Mutating a nanobody against S-adenosylhomocysteine hydrolase

A surface that mixes charged side chains, hydrocarbon and exposed backbone poses a chemical problem: a binder must cover the greasy parts while replacing the water it strips from polar groups. Here that surface belongs to S-adenosylhomocysteine hydrolase from Gammaproteobacteria, possibly a single domain of it, and the binder is a nanobody. All structures and binding effects are computed, not measured, and may be mistaken.

Target sequence: MTILDKVKTRVRRSKRSVFLRADFTDIADYDQVGRALRTLVREGNVMKIGYGLYVRARENRITGKLMPDNPAGTDGVMIEVMEKLGVEYQLDELSSMNMVGESTQIPANIKIRPKSPRFKRKIIVGNQRVNVA

Starting nanobody: QVQLVESGGGLVRTGGSLRLSCAASGSNLSGSFMKWYRQAPGLQREWIATILSLGGVYYASSVEGRFTGSRENEETVYLYLNNLEPEDTAVYYCEVLLIFKRESYWGQGTQVTVSS

Predicted starting complex, target first:
């Protein structure tokens, strides 16, 4: 199997939807993985959502346009990004109360933001934006 | 669907230690929070720890300093029970909370019994 085939297969079979180049260093070096991921962007298998950040893509059955392949939507993608980058994030107050056993409720609108103002990475996932105007 | 299996319970003497495990499987577990509870006979279920997706841990005051939670990955967390006392006797449950899907799943529990 080619490097491209190995990267494509891993993307297709993963339970996760977000990928870094580092997720493929067992397959090939940094530059070769980068080229494979750029090819997958051109082919529509992934979408680039930031520097070195990719999400598995699927075709929207109604519009024919690409969208992230994550059953929890763009919020789920954003959480995967934060986790992949090792970035602590903050949830809204009600969700935070659930985390510490002060509530059993989950609010209808959950808000996610990086905890540290020193986090400067630019991320765009649909209408979700981090560090982007 | 997510399935949870707790393990590691058993009988120990006062002052003893155990390591509980919770293994989750099924769907994409990104953003999951894994929580530990216990329920002693005749009592309400008590929250004891929450292990965040990045491995940070919150503890109930009743167990802080004695119990330690850790997260190996998105599917597996541990709870180290140290300096156990008879009052720690309970069935210990794991919950996984998929907060963005607004779904919560529970295991069947693992019995911890602390003898004098």
């Amino acid at each position: 199997m080619t490097i491209l085939d190995k990267v494509k297969t891993r993307v297709r079979r993963s339970k996760r939807s977000v990928f870094l180049r580092a997720d493929f260093t067992d397959i090939a070096d940094y530059d070769q993985v980068g080229r494979a991921l750029r090819t997958l962007v051109r082919e529509g298998n992934v979408m680039k959502i930031g520097y070195g950040l990719y999400v598995r893509a699927r075709e929207n059955r109604i519009t024919g346009k690409l969208m992230p392949d994550n059953p929890a939507g763009t919020d789920g993608v954003m959480i995967e990004v934060m986790e992949k980058l090792g970035v602590e994030y903050q949830l809204d107050e009600l969700s935070s109360m659930n985390m510490v056993g002060e509530s059993t409720q989950i609010p209808a609108n959950i808000k996610i933001r990086p905890k540290s103002p020193r986090f400067k990475r630019k991320i765009i996932v649909g209408n979700q934006r981090v560090n982007v105007a | 669907q997510v399935q949870l299996v707790e393990s590691g319970g058993g009988l120990v003497r006062t002052g003893g230690s155990l390591r509980l495990s919770c293994a989750a499987s099924g769907s994409n577990l990104s953003g999951s929070f894994m929580k530990w509870y216990r329920q002693a006979p005749g009592l309400q279920r008590e929250w004891i720890a929450t292990i965040l997706s990045l491995g940070g841990v919150y503890y109930a005051s009743s167990v802080e300093g004695r119990f330690t939670g850790s997260r190996e990955n998105e599917e597996t967390v541990y709870l180290y029970l140290n300096n156990l006392e008879p009052e720690d006797t309970a069935v210990y449950y794991c919950e996984v909370l998929l907060i963005f899907k607004r779904e919560s799943y529970w295991g069947q529990g693992t019995q911890v019994t602390v003898s004098s």

Residues are numbered sequentially along each chain, not by an antibody convention. Each design is compared with the parent sequence, the best one so far, beginning with the starting nanobody.

The first design changes Glu95 to Tyr in the binder's CDR3 and is predicted to impair binding. Glu95 has no persistent target contact, and the aromatic replacement leaves the complex without a reliable placement. The contacts do not explain why.

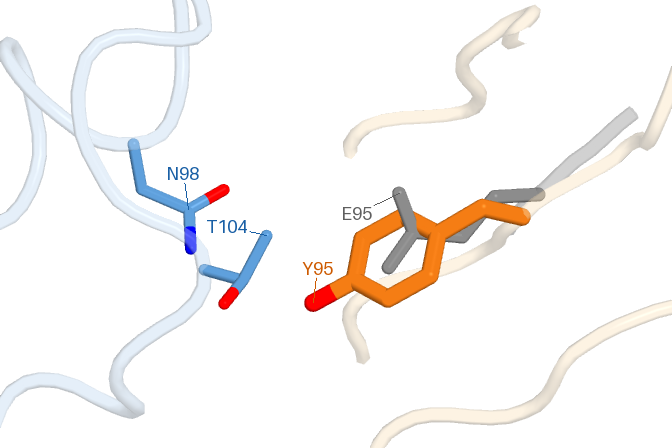
Glu95 to Tyr near target Asn98 and Thr104, with the old side chain gray, the new one orange and target residues blue. Each close-up shows one of several predicted models, with close polar atoms joined by dashes; the discussion ignores those that don't recur across predictions.

Changing Lys101 to Glu, also in CDR3, gives an expected weaker binder. The lysine only grazes target Ala72, so no obvious bond is sacrificed, yet with its charge reversed the nanobody cannot be placed with confidence.

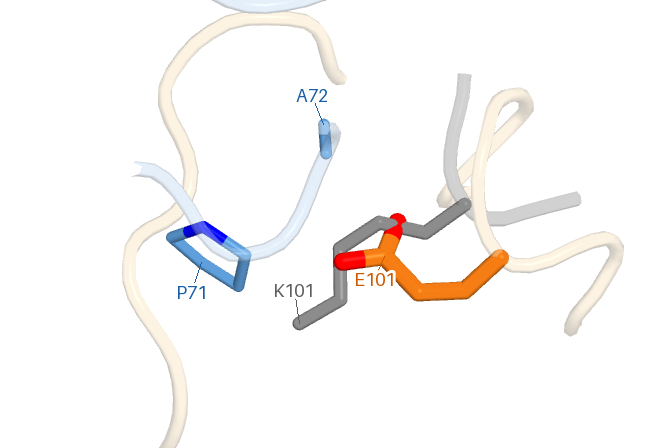
Lys101 to Glu beside target Pro71 and Ala72.

The next design combines Asn28 to Glu, Ser30 to Ala and Met34 to Arg in CDR1 with Gly56 to Thr in CDR2, and predicted affinity rises. Asn28 had hydrogen bonded to the target's Lys15 backbone and Glu80, and Ser30 to target Arg16. None of the new residues makes a lasting contact, and binder Gly31 and Ile99 also lose contacts with target Glu83 and Ser95, respectively. These losses do not account for the gain, and no single mutation can be credited. This becomes the parent sequence.

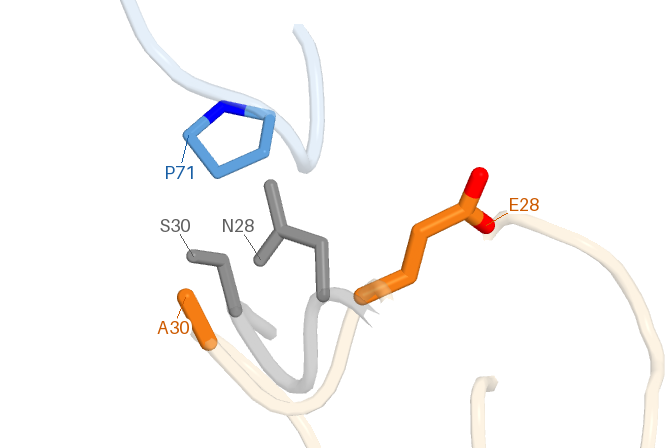
Asn28 to Glu and Ser30 to Ala near target Pro71, with the old binder laid onto the new pose.

Ser53 to Leu and Leu54 to Glu in CDR2, together with Arg102 to Glu and Glu103 to Leu in CDR3, are predicted to destabilize the complex greatly. In the parent, Leu54 rests against target Glu83, the Ser53 backbone bonds to target Arg16, and Arg102 lies on target Ile106 and Ala108; Glu103 has no steady partner. No dependable pose remains. Placing a carboxylate beside Glu83 could contribute, though the mutations cannot be separated.

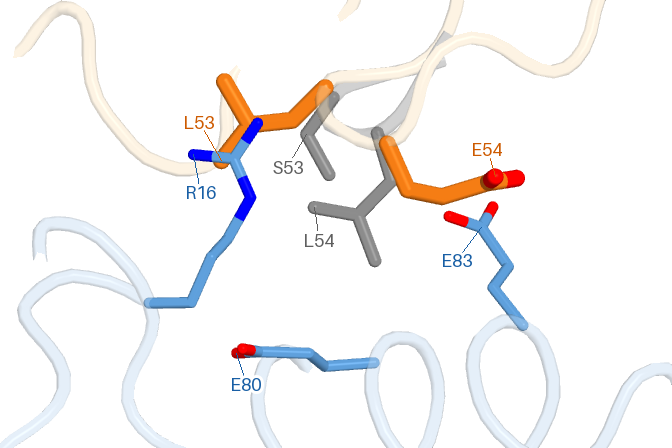
Leu54 to Glu and Ser53 to Leu, overlaid on the parent's pose, with target Arg16, Glu80 and Glu83.

Glu95 to Tyr is tried on the current parent, and predicted affinity falls sharply. Again the glutamate has no regular target partner, and again the variant's placement is uncertain. An effect on the nanobody's own structure is possible, but the contacts offer no evidence.

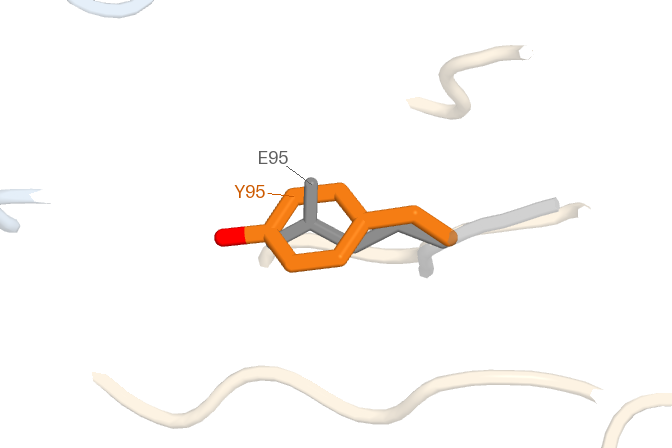
Glu95 to Tyr, overlaid on the parent's pose, with no target residue close enough to draw.

Lys101 to Glu is also tried on this parent, and is predicted to stabilize the complex greatly. Where the lysine had no steady contact, the glutamate forms a salt bridge with target Arg16, and the pose shifts. Binder Leu52 now meets target Tyr89 and Leu91, and Leu54 reaches target Val87, while Lys35 and Thr50 give up hydrogen bonds to target Asn98 and Met99, respectively. The same mutation was unfavorable in the starting nanobody, so its value apparently depends on the earlier CDR1 and CDR2 changes. This design becomes the parent sequence.

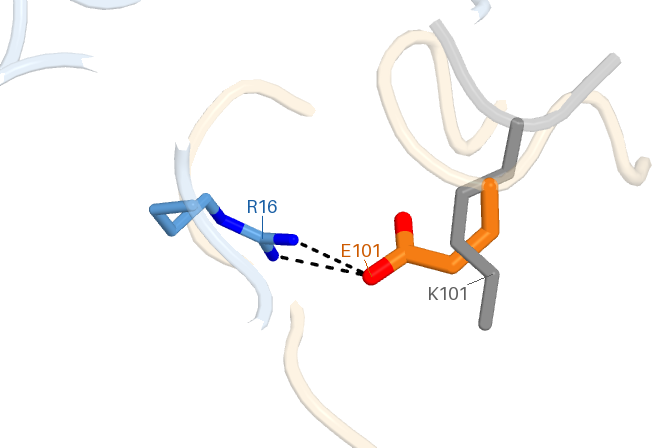
Lys101 to Glu with target Arg16, the old binder laid onto the new pose.

With Lys35 to Leu in CDR1, the nanobody is expected to be a much weaker binder. In the shifted pose, the lysine donates hydrogen bonds to the backbone of target Gly101 and Ser103. Leucine has no side-chain donor and finds no lasting contact. Binder Arg102 also loses its bonds to the backbone of target Ile106 and Pro107, and a new salt bridge from Glu28 to target Lys15 evidently does not compensate.

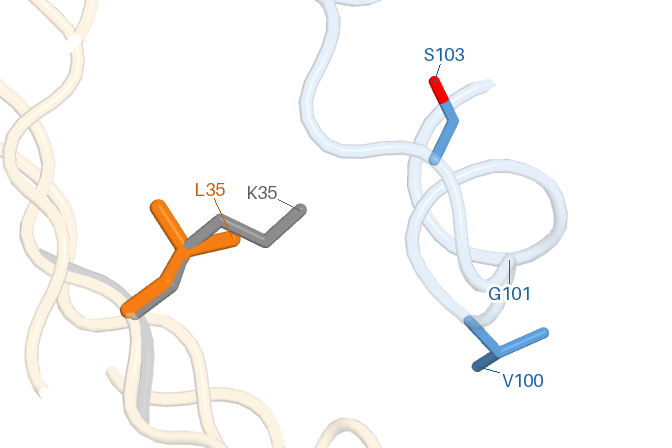
Lys35 to Leu beside target Val100, Gly101 and Ser103.

Thr56 to Asn in CDR2 is predicted to impair binding severely. The threonine, idle when introduced, now hydrogen bonds to target Glu88 and the Tyr89 backbone and leans on target Lys115. Asparagine is polar too, but yields no trustworthy pose, suggesting that the hydroxyl's position and the branched shape matter.

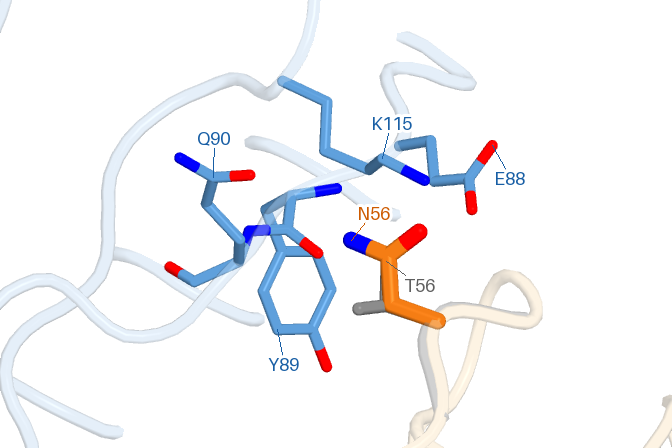
Thr56 to Asn, overlaid on the parent's pose, with target Glu88, Tyr89, Gln90 and Lys115.

A design carrying Leu52 to Ile, Leu54 to His and Tyr58 to Phe in CDR2, plus Ser104 to Gly in CDR3, shows a steep fall in predicted affinity. Leu52 covers target Tyr89 and Leu91, Leu54 nestles against target Met82, Glu83 and Gly86 through Tyr89, and Tyr58 bonds to the Leu91 backbone. Ser104 merely brushes target Ile106. The variant has no settled placement, perhaps because it reshapes both leucine sites and removes the tyrosine hydroxyl at once.

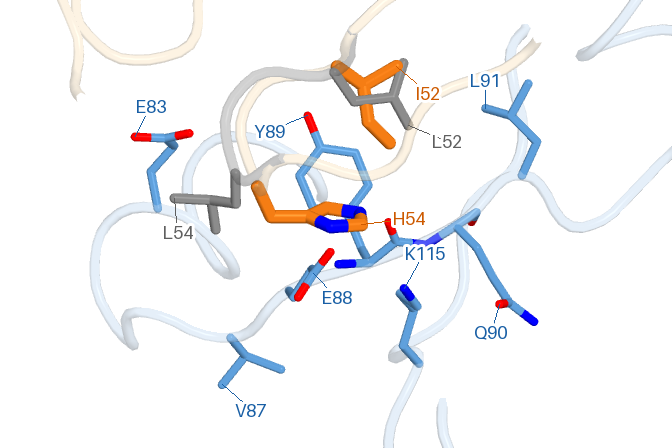
Leu54 to His and Leu52 to Ile, overlaid on the parent's pose, with target Glu83, Val87 through Leu91, and Lys115.

Phe100 to Met in CDR3 is predicted to destabilize the complex strongly. The ring lies against target Arg16 and the helix bearing Gly76, Ile79 and Glu80. Methionine keeps the hydrophobic character but gives no reliable pose, so this patch probably favors a flat, rigid face over a flexible chain.

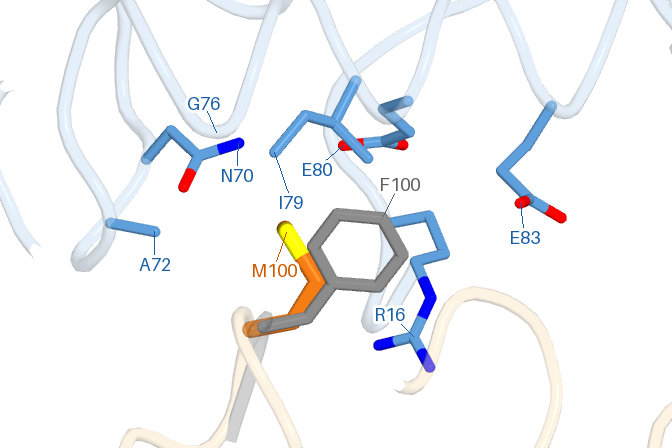
Phe100 to Met, overlaid on the parent's pose, with target residues including Arg16, Gly76, Ile79 and Glu80.

Phe33 to Tyr in CDR1, Leu54 to Arg in CDR2, and Glu101 to Trp and Ser104 to Ala in CDR3 together give an expected far weaker binder. Phe33 sits on target Val100 and Ile110, where a hydroxyl may be unwelcome. The design also puts a charge in the snug Leu54 site and removes the carboxylate of Glu101 that pairs with target Arg16. Its placement is uncertain, and the blame cannot be divided.

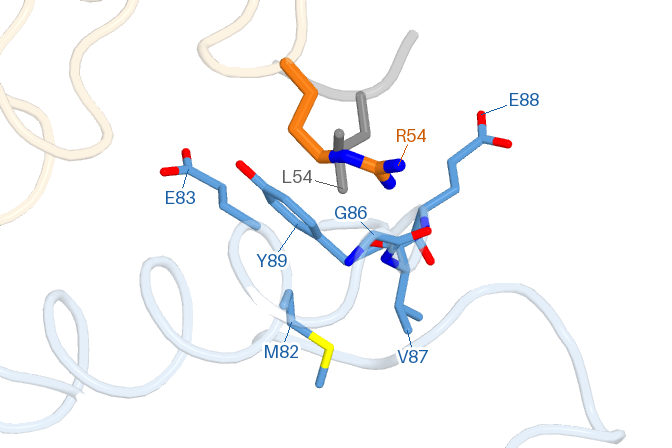
Leu54 to Arg among target Met82, Glu83, Gly86, Val87, Glu88 and Tyr89.

Ala30 to Tyr and Lys35 to Ser in CDR1, with Phe100 to Tyr and Arg102 to Met in CDR3, are predicted to impair binding heavily. Ala30 hardly touches the target, but Lys35 and Arg102 both bond to its backbone. Serine is probably too short to substitute, and methionine lacks side-chain donors. With the Phe100 ring altered too, no convincing pose emerges.

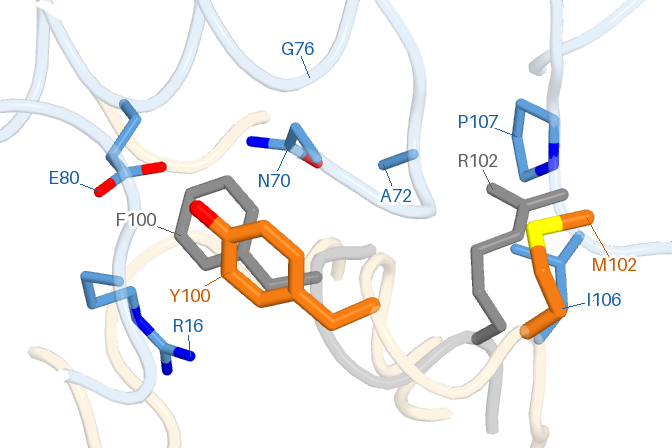
Phe100 to Tyr and Arg102 to Met, overlaid on the parent's pose, with target residues including Arg16, Glu80, Ile106 and Pro107.

For Tyr58 to Trp in CDR2, predicted affinity falls a long way. Tyrosine packs against target Leu91 and Met97 while bonding to the Leu91 backbone. The tryptophan variant cannot be placed reliably. Like the earlier phenylalanine, it lacks the hydroxyl, and its bulk may add to the problem.

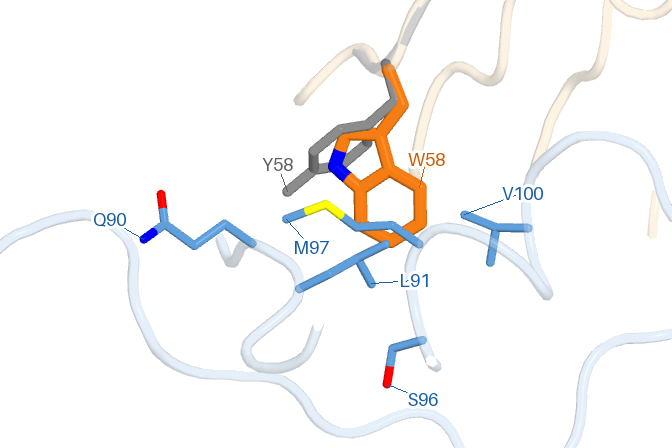
Tyr58 to Trp, overlaid on the parent's pose, with target Gln90, Leu91, Ser96, Met97 and Val100.

Combining Glu28 to Ser in CDR1, Gly55 to Leu in CDR2, and Glu95 to Arg and Phe100 to Tyr in CDR3 is predicted to destabilize the complex greatly. Position 28 loses the salt bridge to target Arg16 that it has in the parent, and the nanobody docks differently. Leu55 now lies on Arg16, Arg95 only skims target Thr104 as the glutamate did, and Tyr100 leaves the phenylalanine's patch to bond with target Asp75 and Asn127. New hydrogen bonds need not mean a better interface.

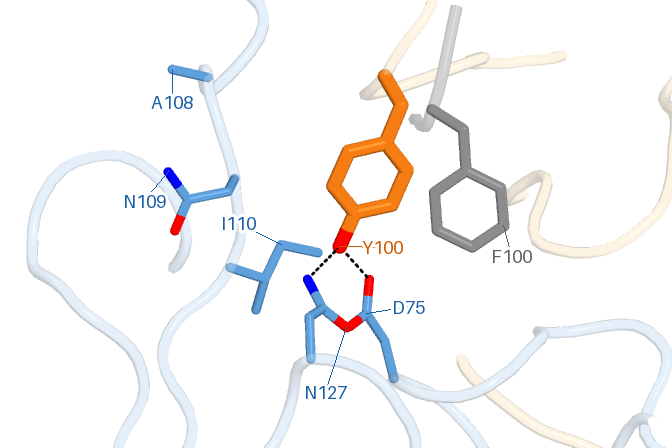
Phe100 to Tyr with target Asp75, Ala108, Asn109, Ile110 and Asn127, the old binder laid onto the new pose.

Leu52 to Pro in CDR2, with Phe100 to Ile, Arg102 to Glu and Ser104 to Asn in CDR3, yields an expected much weaker binder. Proline constrains the backbone where leucine met target Tyr89 and Leu91, isoleucine lacks the flat ring, and glutamate cannot donate arginine's bonds to target Ile106 and Pro107. Any of these might explain the lack of a dependable pose.

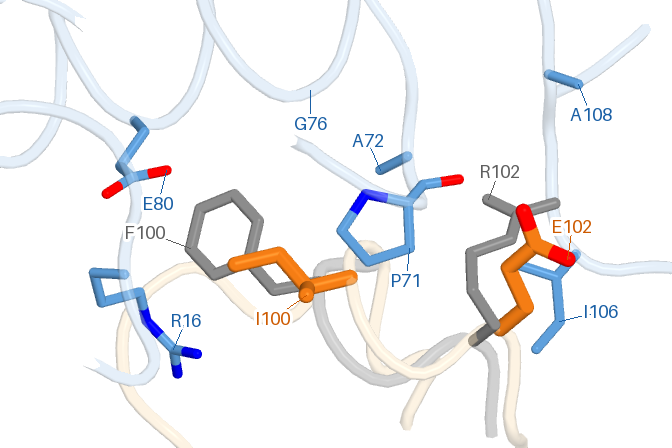
Phe100 to Ile and Arg102 to Glu, overlaid on the parent's pose, with target residues including Arg16, Gly76, Glu80 and Ile106.

Glu101 to Trp alone is predicted to impair binding drastically. The indole cannot form the salt bridge with target Arg16, and the placement becomes uncertain. This supports a need for negative charge here in this parent, although size may also count.

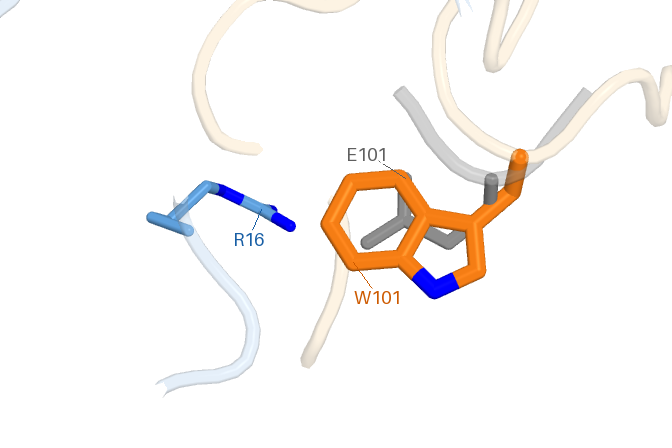
Glu101 to Trp, overlaid on the parent's pose, with target Arg16.

The best design overall carries Asn28 to Glu, Ser30 to Ala, Met34 to Arg, Gly56 to Thr and Lys101 to Glu. It is expected to be a far stronger binder than the start, and its interface is modelled with confidence.

Final nanobody: QVQLVESGGGLVRTGGSLRLSCAASGSELAGSFRKWYRQAPGLQREWIATILSLGTVYYASSVEGRFTGSRENEETVYLYLNNLEPEDTAVYYCEVLLIFERESYWGQGTQVTVSS

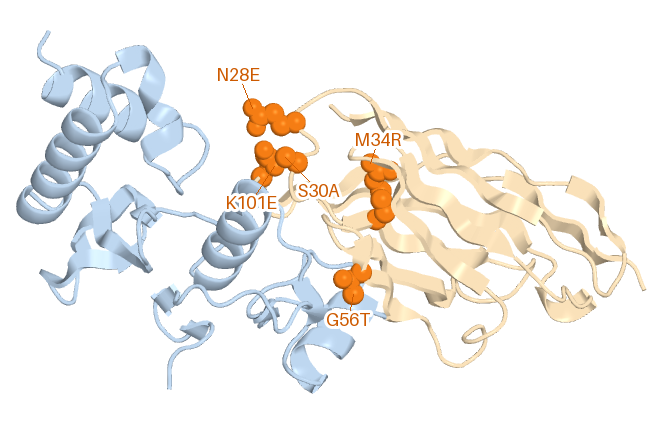
The final complex, with the target pale blue, the binder pale orange and side chains that differ from the start as orange spheres.

The predictions favor a binder that answers target Arg16 with acidic side chains, Glu101 and probably Glu28, and sets the Phe100 ring against the neighboring helix. Along the target's Glu88 to Leu91 stretch, they favor precisely shaped hydroxyl-bearing residues, Thr56 and Tyr58. The backbone of the target's Gly101 to Pro107 region suits long donors, Lys35 and Arg102. Phe33, Leu52 and Leu54 supply hydrophobic packing, though these positions, like 28 and 102, change only alongside others and are less firmly established.

The predictions argue against removing those charges and donors, against even similar-looking replacements at 56, 58 and 100, and against tyrosine at 95 despite that position's scant contact. They also favor judging each mutation in its context, since Glu101 helps only once the earlier mutations are in place.